Designing a minibinder against a DUF3303 domain-containing protein

A binding site built largely from beta strands poses a mixed chemical problem. Exposed backbone needs hydrogen-bond partners, nonpolar side chains favor being covered, and charged groups give up their water only at a cost. The target here, a DUF3303 domain-containing protein from unclassified Caldilineaceae, presented all of these to a 94-residue minibinder. All structures and mutational effects described below came from computation, not from experiment.

The target sequence was: MMLYKLIITFDARDGEAGAGQRFFAQNIAPLVQGHGRVYVGEIWWTMWGEIPQFLGGIIAEGSADALRELVRTDRWQKLWEEFKSLVDNLSLRLVQEEV

The starting binder was: MKKASMTVEKEDGSTLTIEVELVEEGGEPRILIKIIDAEGNEDLMNGPLLPDKKIALVNLKMVLKNLVGWYKIKDPNVEEKIENVIEEIRKLLQ

Predicted complex (target, then binder):
Amino acid sequence: MMLYKLIITFDARDGEAGAGQRFFAQNIAPLVQGHGRVYVGEIWWTMWGEIPQFLGGIIAEGSADALRELVRTDRWQKLWEEFKSLVDNLSLRLVQEEV
Amino acid sequence: MKKASMTVEKEDGSTLTIEVELVEEGGEPRILIKIIDAEGNEDLMNGPLLPDKKIALVNLKMVLKNLVGWYKIKDPNVEEKIENVIEEIRKLLQ
Repeated sequence: MMLYKLIITFDARDGEAGAGQRFFAQNIAPLVQGHGRVYVGEIWWTMWGEIPQFLGGIIAEGSADALRELVRTDRWQKLWEEFKSLVDNLSLRLVQEEV
Repeated sequence: MKKASMTVEKEDGSTLTIEVELVEEGGEPRILIKIIDAEGNEDLMNGPLLPDKKIALVNLKMVLKNLVGWYKIKDPNVEEKIENVIEEIRKLLQ
């Protein structure tokens, strides 16, 4: 079985340590939940270190189609622009790994 | 006691130790990843251990692969070392 994952990474801005995490939880995660055939499968925090503070994984099993559909939605694109305004080094990657 | 680790070489020739630990926090299973450089400095990541163990292991493998880029690991055996850590964690989950 193939897993497809959208990996979201970012760093917090000075003085705004929780803004990105709250935005993900309050806006991105509910959109993912409502989309269907995708889910938030992991959230990693870097407690300290020089790597991205946040890593979130949105998972689709068997095909990447639902992930591609998700990121093409107007709602995703609008939220993504807002997300960029709240954090540094916001990145999105599509990856795959066999289970 | 539920740990697996590997030592890898970075681009600059220094070593990096990556420890993966299965822990429980508030009754919930979690994974800690500790990254220790040659000077003893530590970075620490915290993430979930999903109930589906096959998916959890794939997620862990993908995170370990991300570290290769983030820490500029240049080790000819890194893929084998990652697979060995994943296999040790698989055994600990059984």

In the starting model, the binder's fourth strand paired with the target backbone at Trp45, Met47 and Trp48. Its third strand rested against target Trp44, and its first helix lay across the target's sheet, reaching from Leu3 and Glu97 to the loop carrying Ile51 and Pro52. Each round applied one or more mutations to the best design so far.

Round 1 tested Asn59Trp in the binder's helix, where the asparagine hydrogen-bonded to target Lys5 and touched target Glu42. Swapping in tryptophan was predicted to leave a weaker binder, and the mutation was dropped. The complex could not be modelled reliably enough to assign new contacts. The large indole may have been difficult to fit between the helix and the target.

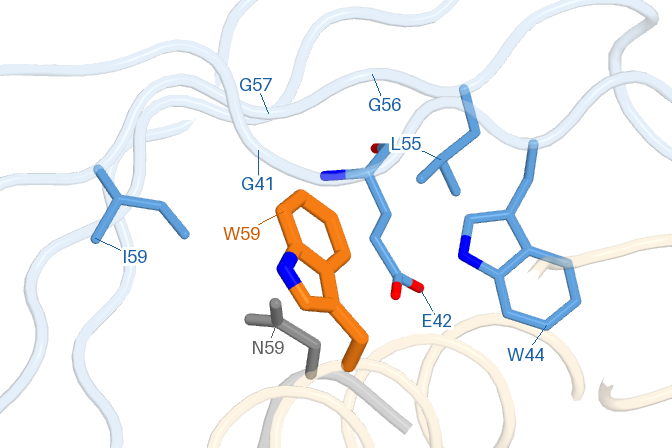
Asn59Trp is shown near target Glu42, Trp44 and Ile59, with the old side chain gray, the new one orange and target residues blue. Only one of the repeated predictions is pictured each time, with dashes for its possible hydrogen bonds; the text goes by what most predictions agree on, which may be fewer bonds.

Round 2 made Val63Pro, replacing a helix residue that lay against target Trp44. With this mutation, binding was expected to be poorer, so valine stayed. No dependable binding arrangement emerged. Proline lacks the amide hydrogen that helical hydrogen bonding requires, so distortion of the helix was a plausible cause.

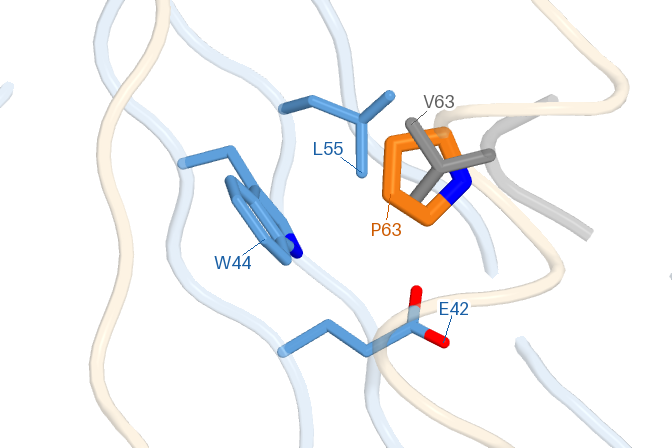
Val63Pro is shown with target Glu42, Trp44 and Leu55.

Round 3 introduced Asn46Leu in the binder's fourth strand. The asparagine paired through its backbone with target Trp45 and contacted target Met47. The sequence containing leucine was predicted to bind more tightly and became the best design so far. Leucine kept the same partners, so the contacts did not explain the gain. One possibility was that asparagine, a poor strand former, had been ill suited to this position.

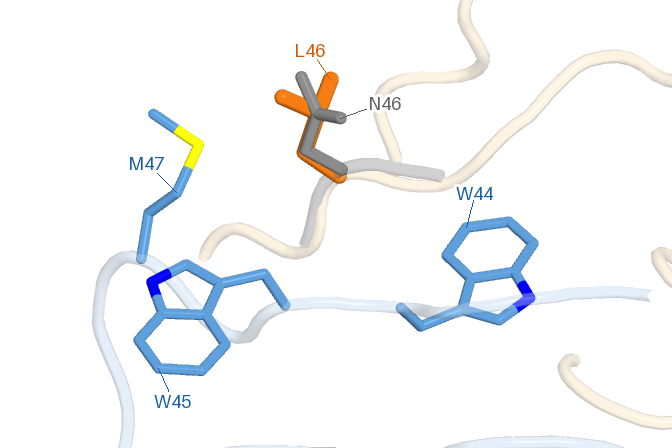
Asn46Leu is shown beside target Trp44, Trp45 and Met47.

Round 4 tried Asn66Tyr in the helix, where the asparagine hydrogen-bonded to target Arg93. The tyrosine form gripped the target more tightly in the prediction and was carried forward. Its ring settled against target Ile7, Thr9, Pro52 and Leu55. Among other shifts, binder Asp43 and Leu67 gained contact with target Ile51, while binder Trp70 exchanged target Leu55 for Glu50. The ring probably covered a largely nonpolar patch that a small amide could not fill.

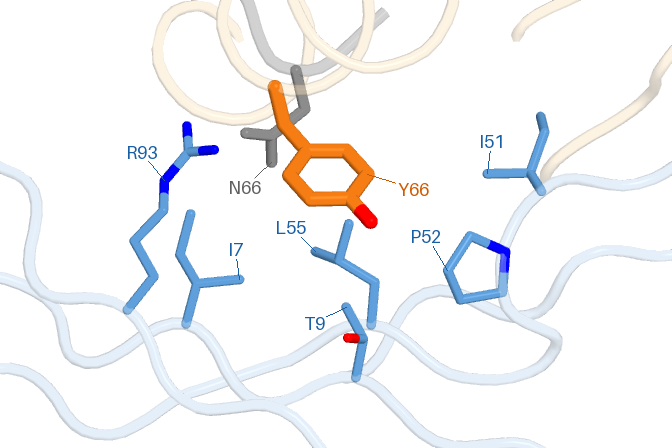
Asn66Tyr is shown among target Ile7, Thr9, Pro52, Leu55 and Arg93.

Round 5 made Asp43Ser in the fourth strand, where the aspartate touched target Gly49 and Ile51. The calculation classed this mutant as strongly affinity-enhancing, and it was kept. Serine still touched Ile51 and formed a hydrogen bond to the backbone of target Glu50, while binder Glu42 gained one to target Trp48. A small neutral hydroxyl probably suited this loop better than a negative charge close to the target's glutamate.

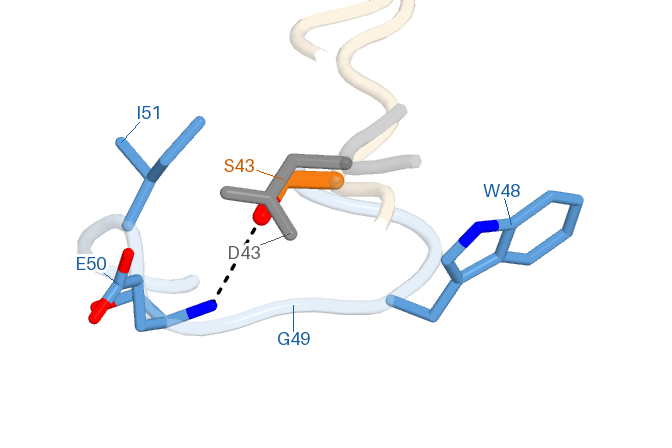
Asp43Ser is shown against target Trp48, Gly49, Glu50 and Ile51.

Round 6 tested Asn59Leu. By then this helix asparagine was hydrogen-bonding to target Lys5 and Glu42. Swapping in leucine gave a far weaker predicted binder, which was set aside. Leucine touched target Leu3, Glu42 and Ile59, but its side chain could not hydrogen-bond, and binder Lys65 lost its packing against target Glu97. With these neighbors around it, the new nonpolar contacts apparently did not repay what was lost.

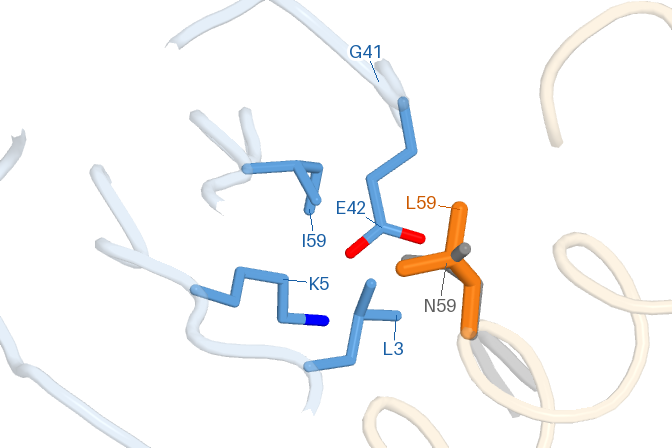
Asn59Leu is shown with target Leu3, Lys5, Glu42 and Ile59.

Round 7 introduced Tyr66Gln, replacing the ring that lay on target Ile7, Thr9, Pro52 and Leu55. With this change, binding was expected to be much poorer, and tyrosine was retained. Glutamine reached only target Ile7. Binder Trp70 picked up target Thr9 and Leu55, but binder Ser43 lost its hydrogen bond and binder Leu67 left target Ile51. This suggested that the ring both filled its own patch and steadied nearby contacts.

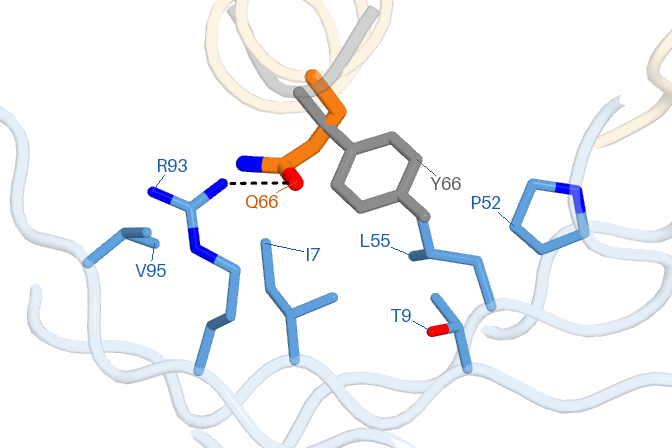
Tyr66Gln is shown with target Ile7, Thr9, Pro52 and Leu55.

Round 8 combined Leu32Ala/Val58Ala/Asn59Leu. In the third strand, Leu32 had no consistent contact with the target. In the helix, Val58 touched target Leu3 and Val99, and Asn59 hydrogen-bonded to target Lys5 and Glu42. The sequence containing all three was computed to bind more tightly and became the best design so far. Ala32 stayed out of the interface, Ala58 only grazed it, and Leu59 again met target Leu3, Glu42 and Ile59. Binder Met45 gained target Leu55, while binder Tyr66 lost target Ile7.

A mutation that had been very unfavorable alone was thus accepted in company. A smaller neighbor at binder position 58 may have let the helix seat the leucine differently, but neither alanine was tested separately, so the credit belonged to the combination.

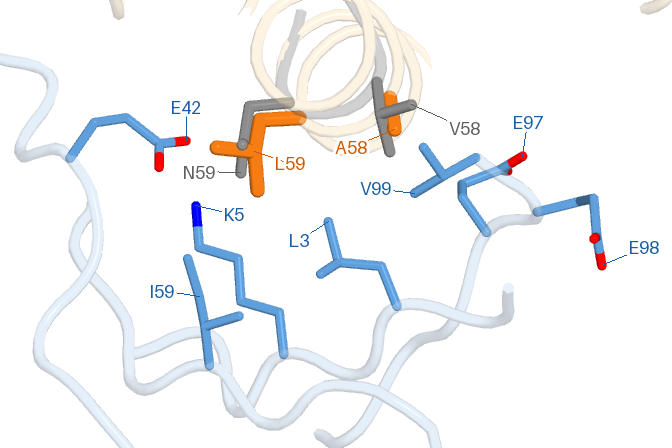
Val58Ala and Asn59Leu are shown with target Leu3, Lys5, Glu42, Ile59 and Val99.

Round 9 made Leu49Pro/Tyr66Gln/Leu67Val. Leu49 sat in a binder loop without a regular target partner, Tyr66 touched target Thr9, Pro52, Leu55 and Arg93, and Leu67 touched target Ile51. This form was predicted to grip far less tightly and was discarded. Gln66 offered just a hydrogen bond to target Arg93, and neither Pro49 nor Val67 held any lasting contact. Given round 7, removal of the ring was a likely contributor, although the other mutations could have added to the loss.

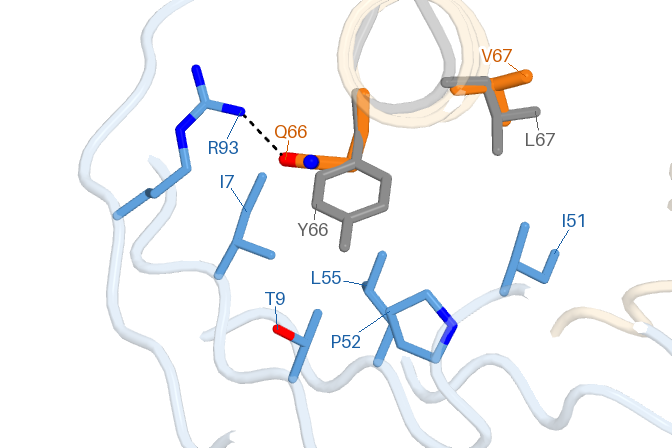
Tyr66Gln and Leu67Val are shown near target Ile51, Pro52, Leu55 and Arg93.

Round 10 tested Leu46Ser, at the strand residue that paired with target Trp45 and leaned on target Met47. The mutant was classed as roughly neutral for predicted affinity, and leucine stayed. Serine preserved the backbone pairing but gave up the Met47 contact. That packing therefore seemed dispensable, and the gain in round 3 may have owed more to removing asparagine than to adding a nonpolar group.

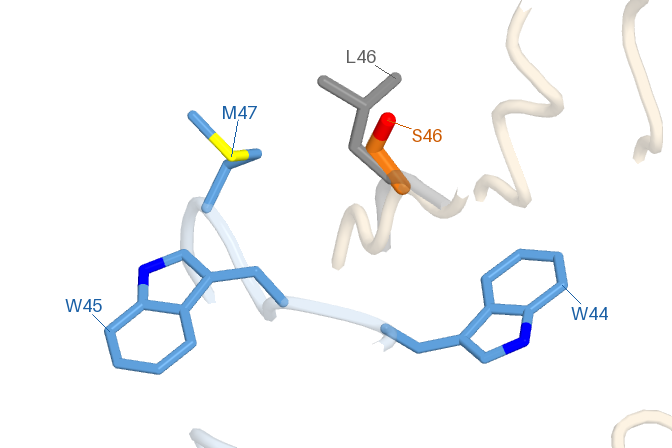
Leu46Ser is shown beside target Trp44, Trp45 and Met47.

Round 11 combined Pro48Glu/Lys61Tyr/Leu67Met. In the fourth strand, Pro48 rested on target Glu42. In the helix, Lys61 formed a salt bridge with target Glu97, and Leu67 touched target Ile51. Swapping in this set was predicted to leave a much weaker binder, and it was not kept. Glu48 merely brushed target Ile43, Tyr61 touched Glu97 without pairing with its charge, and Met67 still reached Ile51. Removing a positive charge and adding a negative one probably suited this glutamate-rich surface poorly, though the individual effects were not separated.

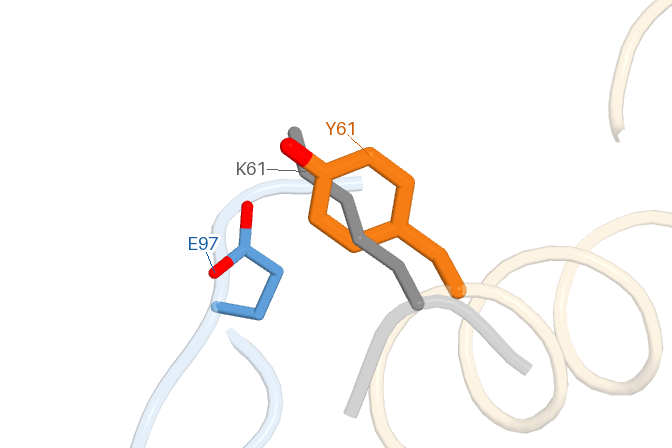
Lys61Tyr is shown with target Glu97.

Round 12 made Lys61Gln alone, replacing the lysine that lay against target Glu97 and paired with its charge. With glutamine there, binding was expected to be far poorer, so lysine remained. The variant's placement on the target was too uncertain for its contacts to be read. Since glutamine is also long and polar but carries no charge, the result pointed to the salt bridge as important.

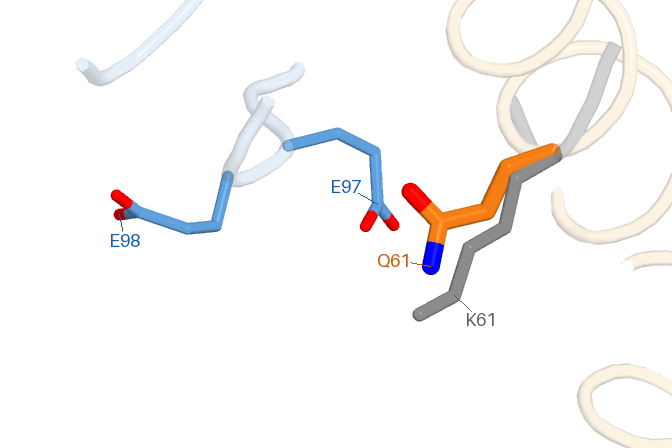
Lys61Gln is shown overlaid on the earlier design's pose, near target Glu97 and Glu98.

Round 13 introduced Lys54Arg/Met62Gln/Leu67Val along the helix. Lys54 skimmed target Val99, Leu67 touched target Ile51, and Met62 spanned target Leu3, Tyr4, Lys5, Val95, Gln96 and Glu97. The resulting sequence was predicted to bind more loosely and was dropped. Arg54 lay against Val99, and Val67 kept Ile51. Gln62 touched Val95 and hydrogen-bonded to Glu97 and the Gln96 backbone, but no longer reached target residues 3 to 5. The new polar bonds may have been a poor exchange for methionine's broad coverage, although that mutation was not isolated.

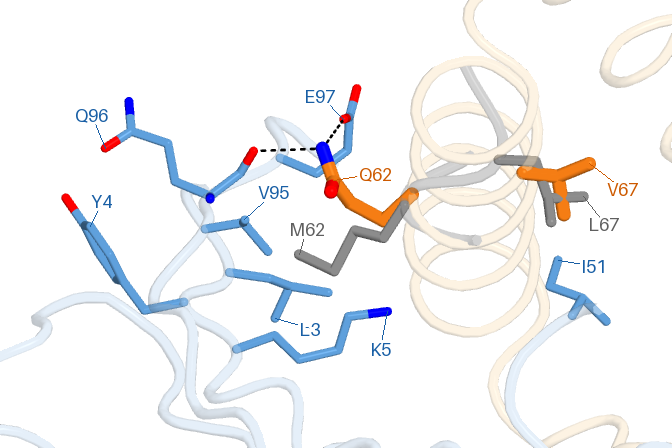
Met62Gln and Leu67Val are shown with target Leu3, Lys5, Ile51, Val95, Gln96 and Glu97.

Round 14 tried Leu46Ile, again at the strand position touching target Trp45 and Met47. The isoleucine form was modelled as gripping about as tightly, and the best design so far was unchanged. The backbone pairing and the Met47 contact both persisted. As with serine, the position appeared to contribute mainly through its backbone.

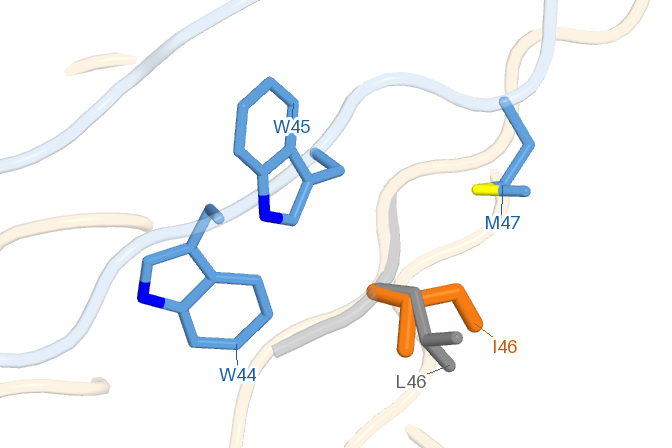
Leu46Ile is shown beside target Trp44, Trp45 and Met47.

Round 15 made Ile35Phe/Leu44Asp/Leu60Ile. Ile35, in the third strand, lightly contacted target Ile51. Leu44, in the fourth, met target Met47 and Trp48 through both backbone pairing and packing, and Leu60, in the helix, touched target Trp44. The prediction classed the mutant as strongly affinity-reducing, and it was rejected. Phe35 lay against Ile51, but Ile60 scarcely reached Trp44, and Asp44 retained only the backbone bonds. A carboxylate beside methionine and tryptophan was a plausible liability, though it could not be singled out.

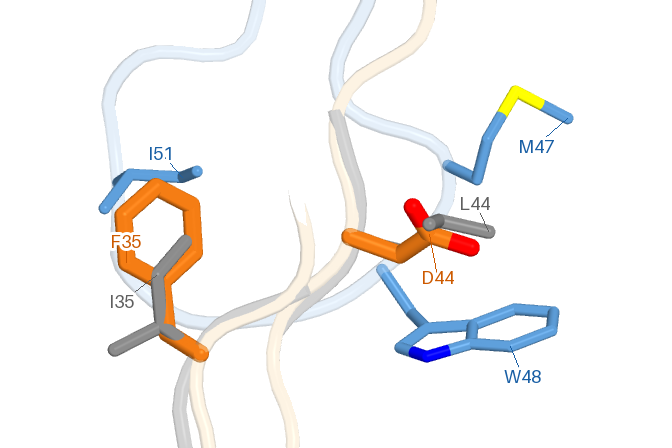
Leu44Asp and Ile35Phe are shown with target Met47, Trp48 and Ile51.

Round 16 combined Ile31Lys/Leu46Ile/Gly47Met in the binder's strands. Ile31 rested on target Trp44, Leu46 met target Trp45 and Met47, and Gly47 made glancing contact with target Ile43 and Trp44. With these mutations, binding was expected to be much poorer, and none was kept. Lys31 still touched Trp44 and formed a salt bridge with target Glu42, the new methionine contacted both of those residues, and Ile46 behaved as before. However, binder Pro48 lost target Glu42, and binder Leu67 lost target Ile51. Because Leu46Ile alone had been neutral, suspicion fell on crowding by the methionine or partial burial of the lysine's charge.

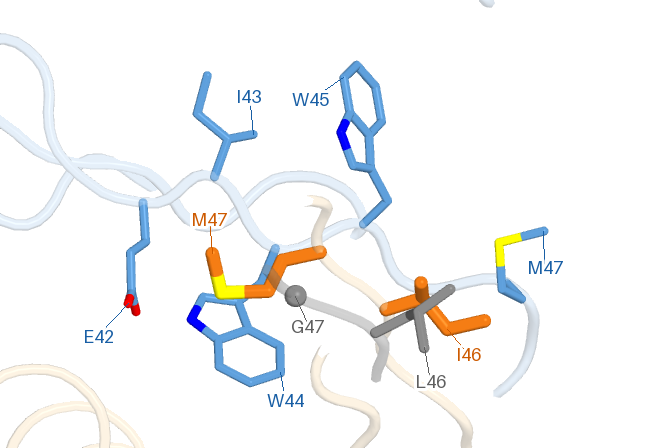
Leu46Ile and Gly47Met are shown with target Glu42, Ile43, Trp44, Trp45 and Met47.

Round 17 introduced Gly47Trp/Ile55Trp/Met62Tyr. Gly47 lay just within reach of target Ile43 and Trp44, while in the helix Ile55 brushed target Leu3, Tyr39, Glu61 and Val99, and Met62 bridged target residues 3 to 5 and 95 to 97. Swapping in the three aromatics left a far weaker predicted binder, which was set aside. No trustworthy model of the complex was obtained. The combined bulk may have kept the surfaces from closing together.

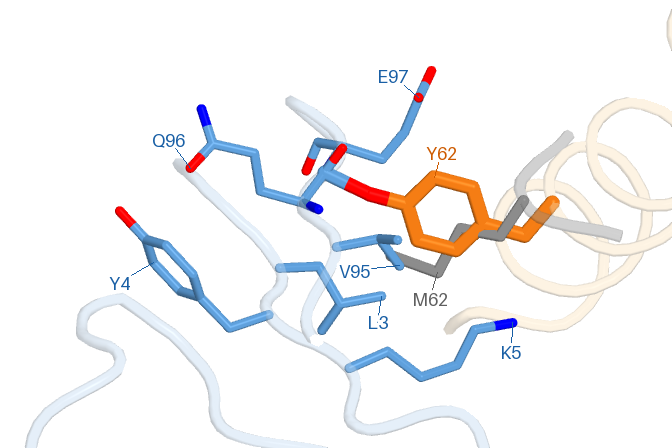
Met62Tyr is shown with target Leu3, Tyr4, Lys5, Val95, Gln96 and Glu97.

Round 18 tested Ile31Gln in the third strand, where isoleucine touched target Trp44. The sequence containing glutamine bound with essentially unchanged tightness in the prediction, so isoleucine stayed. Glutamine also lay against Trp44, suggesting that a neutral polar side chain could supply this contact about as well.

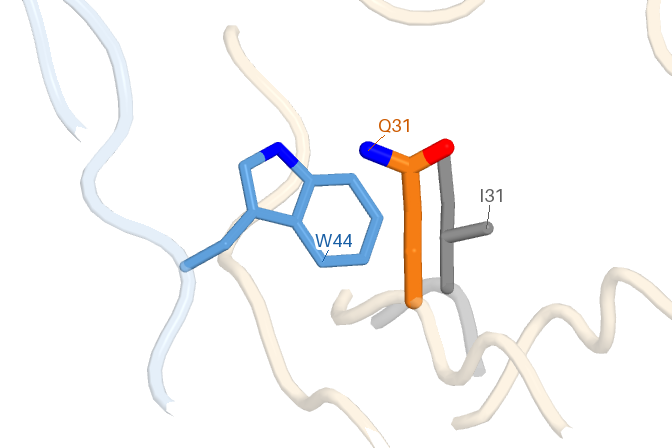
Ile31Gln is shown with target Trp44.

The best design overall was the one from round 8, carrying Leu32Ala/Asp43Ser/Asn46Leu/Val58Ala/Asn59Leu/Asn66Tyr. Its predicted binding was far better than that of the starting design, and its interface was modelled with confidence.

Its sequence was: MKKASMTVEKEDGSTLTIEVELVEEGGEPRIAIKIIDAEGNESLMLGPLLPDKKIALALLKMVLKYLVGWYKIKDPNVEEKIENVIEEIRKLLQ

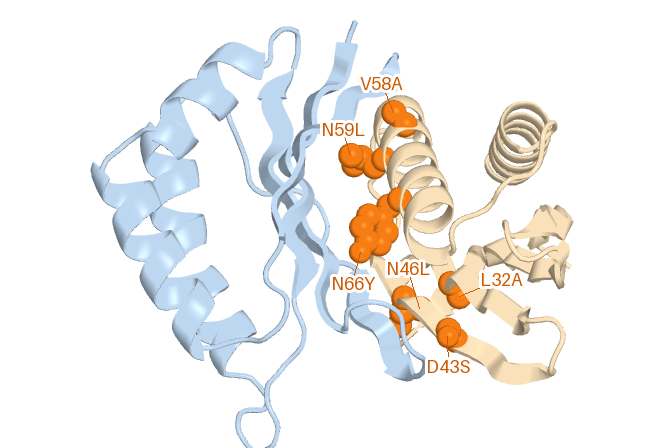
The whole final complex is shown with the target pale blue, the binder pale orange and the side chains that differ from the start as orange spheres.

Taken together, the predictions favored a binder that paired a strand with the target's backbone and laid a helix across its sheet. Binder positions 44 and 46 supplied the pairing to target Trp45, Met47 and Trp48. Position 46 accepted leucine, isoleucine or serine, leucine at 44 added nonpolar cover, and position 43 strongly preferred small, neutral serine to aspartate. Binder Ile31, Ile33, Met45, Leu60 and Val63 surrounded target Trp44, with glutamine tolerated at 31, while binder Leu67, Trp70 and Tyr71 covered target Ile51.

On the helix, the predictions favored tyrosine at 66 over the patch around target Pro52 and Leu55, a positive charge at 61 joining binder Lys65 against target Glu97, and, less certainly, methionine at 62. Leucine at binder position 59 was favored only together with the alanines at 32 and 58. The predictions argued against proline at 63, tryptophan at 59 and glutamine at 61 or 66. On the weaker evidence of combined mutations, they also disfavored acidic side chains at binder positions 44 and 48 and added bulk at 47, 55 and 62.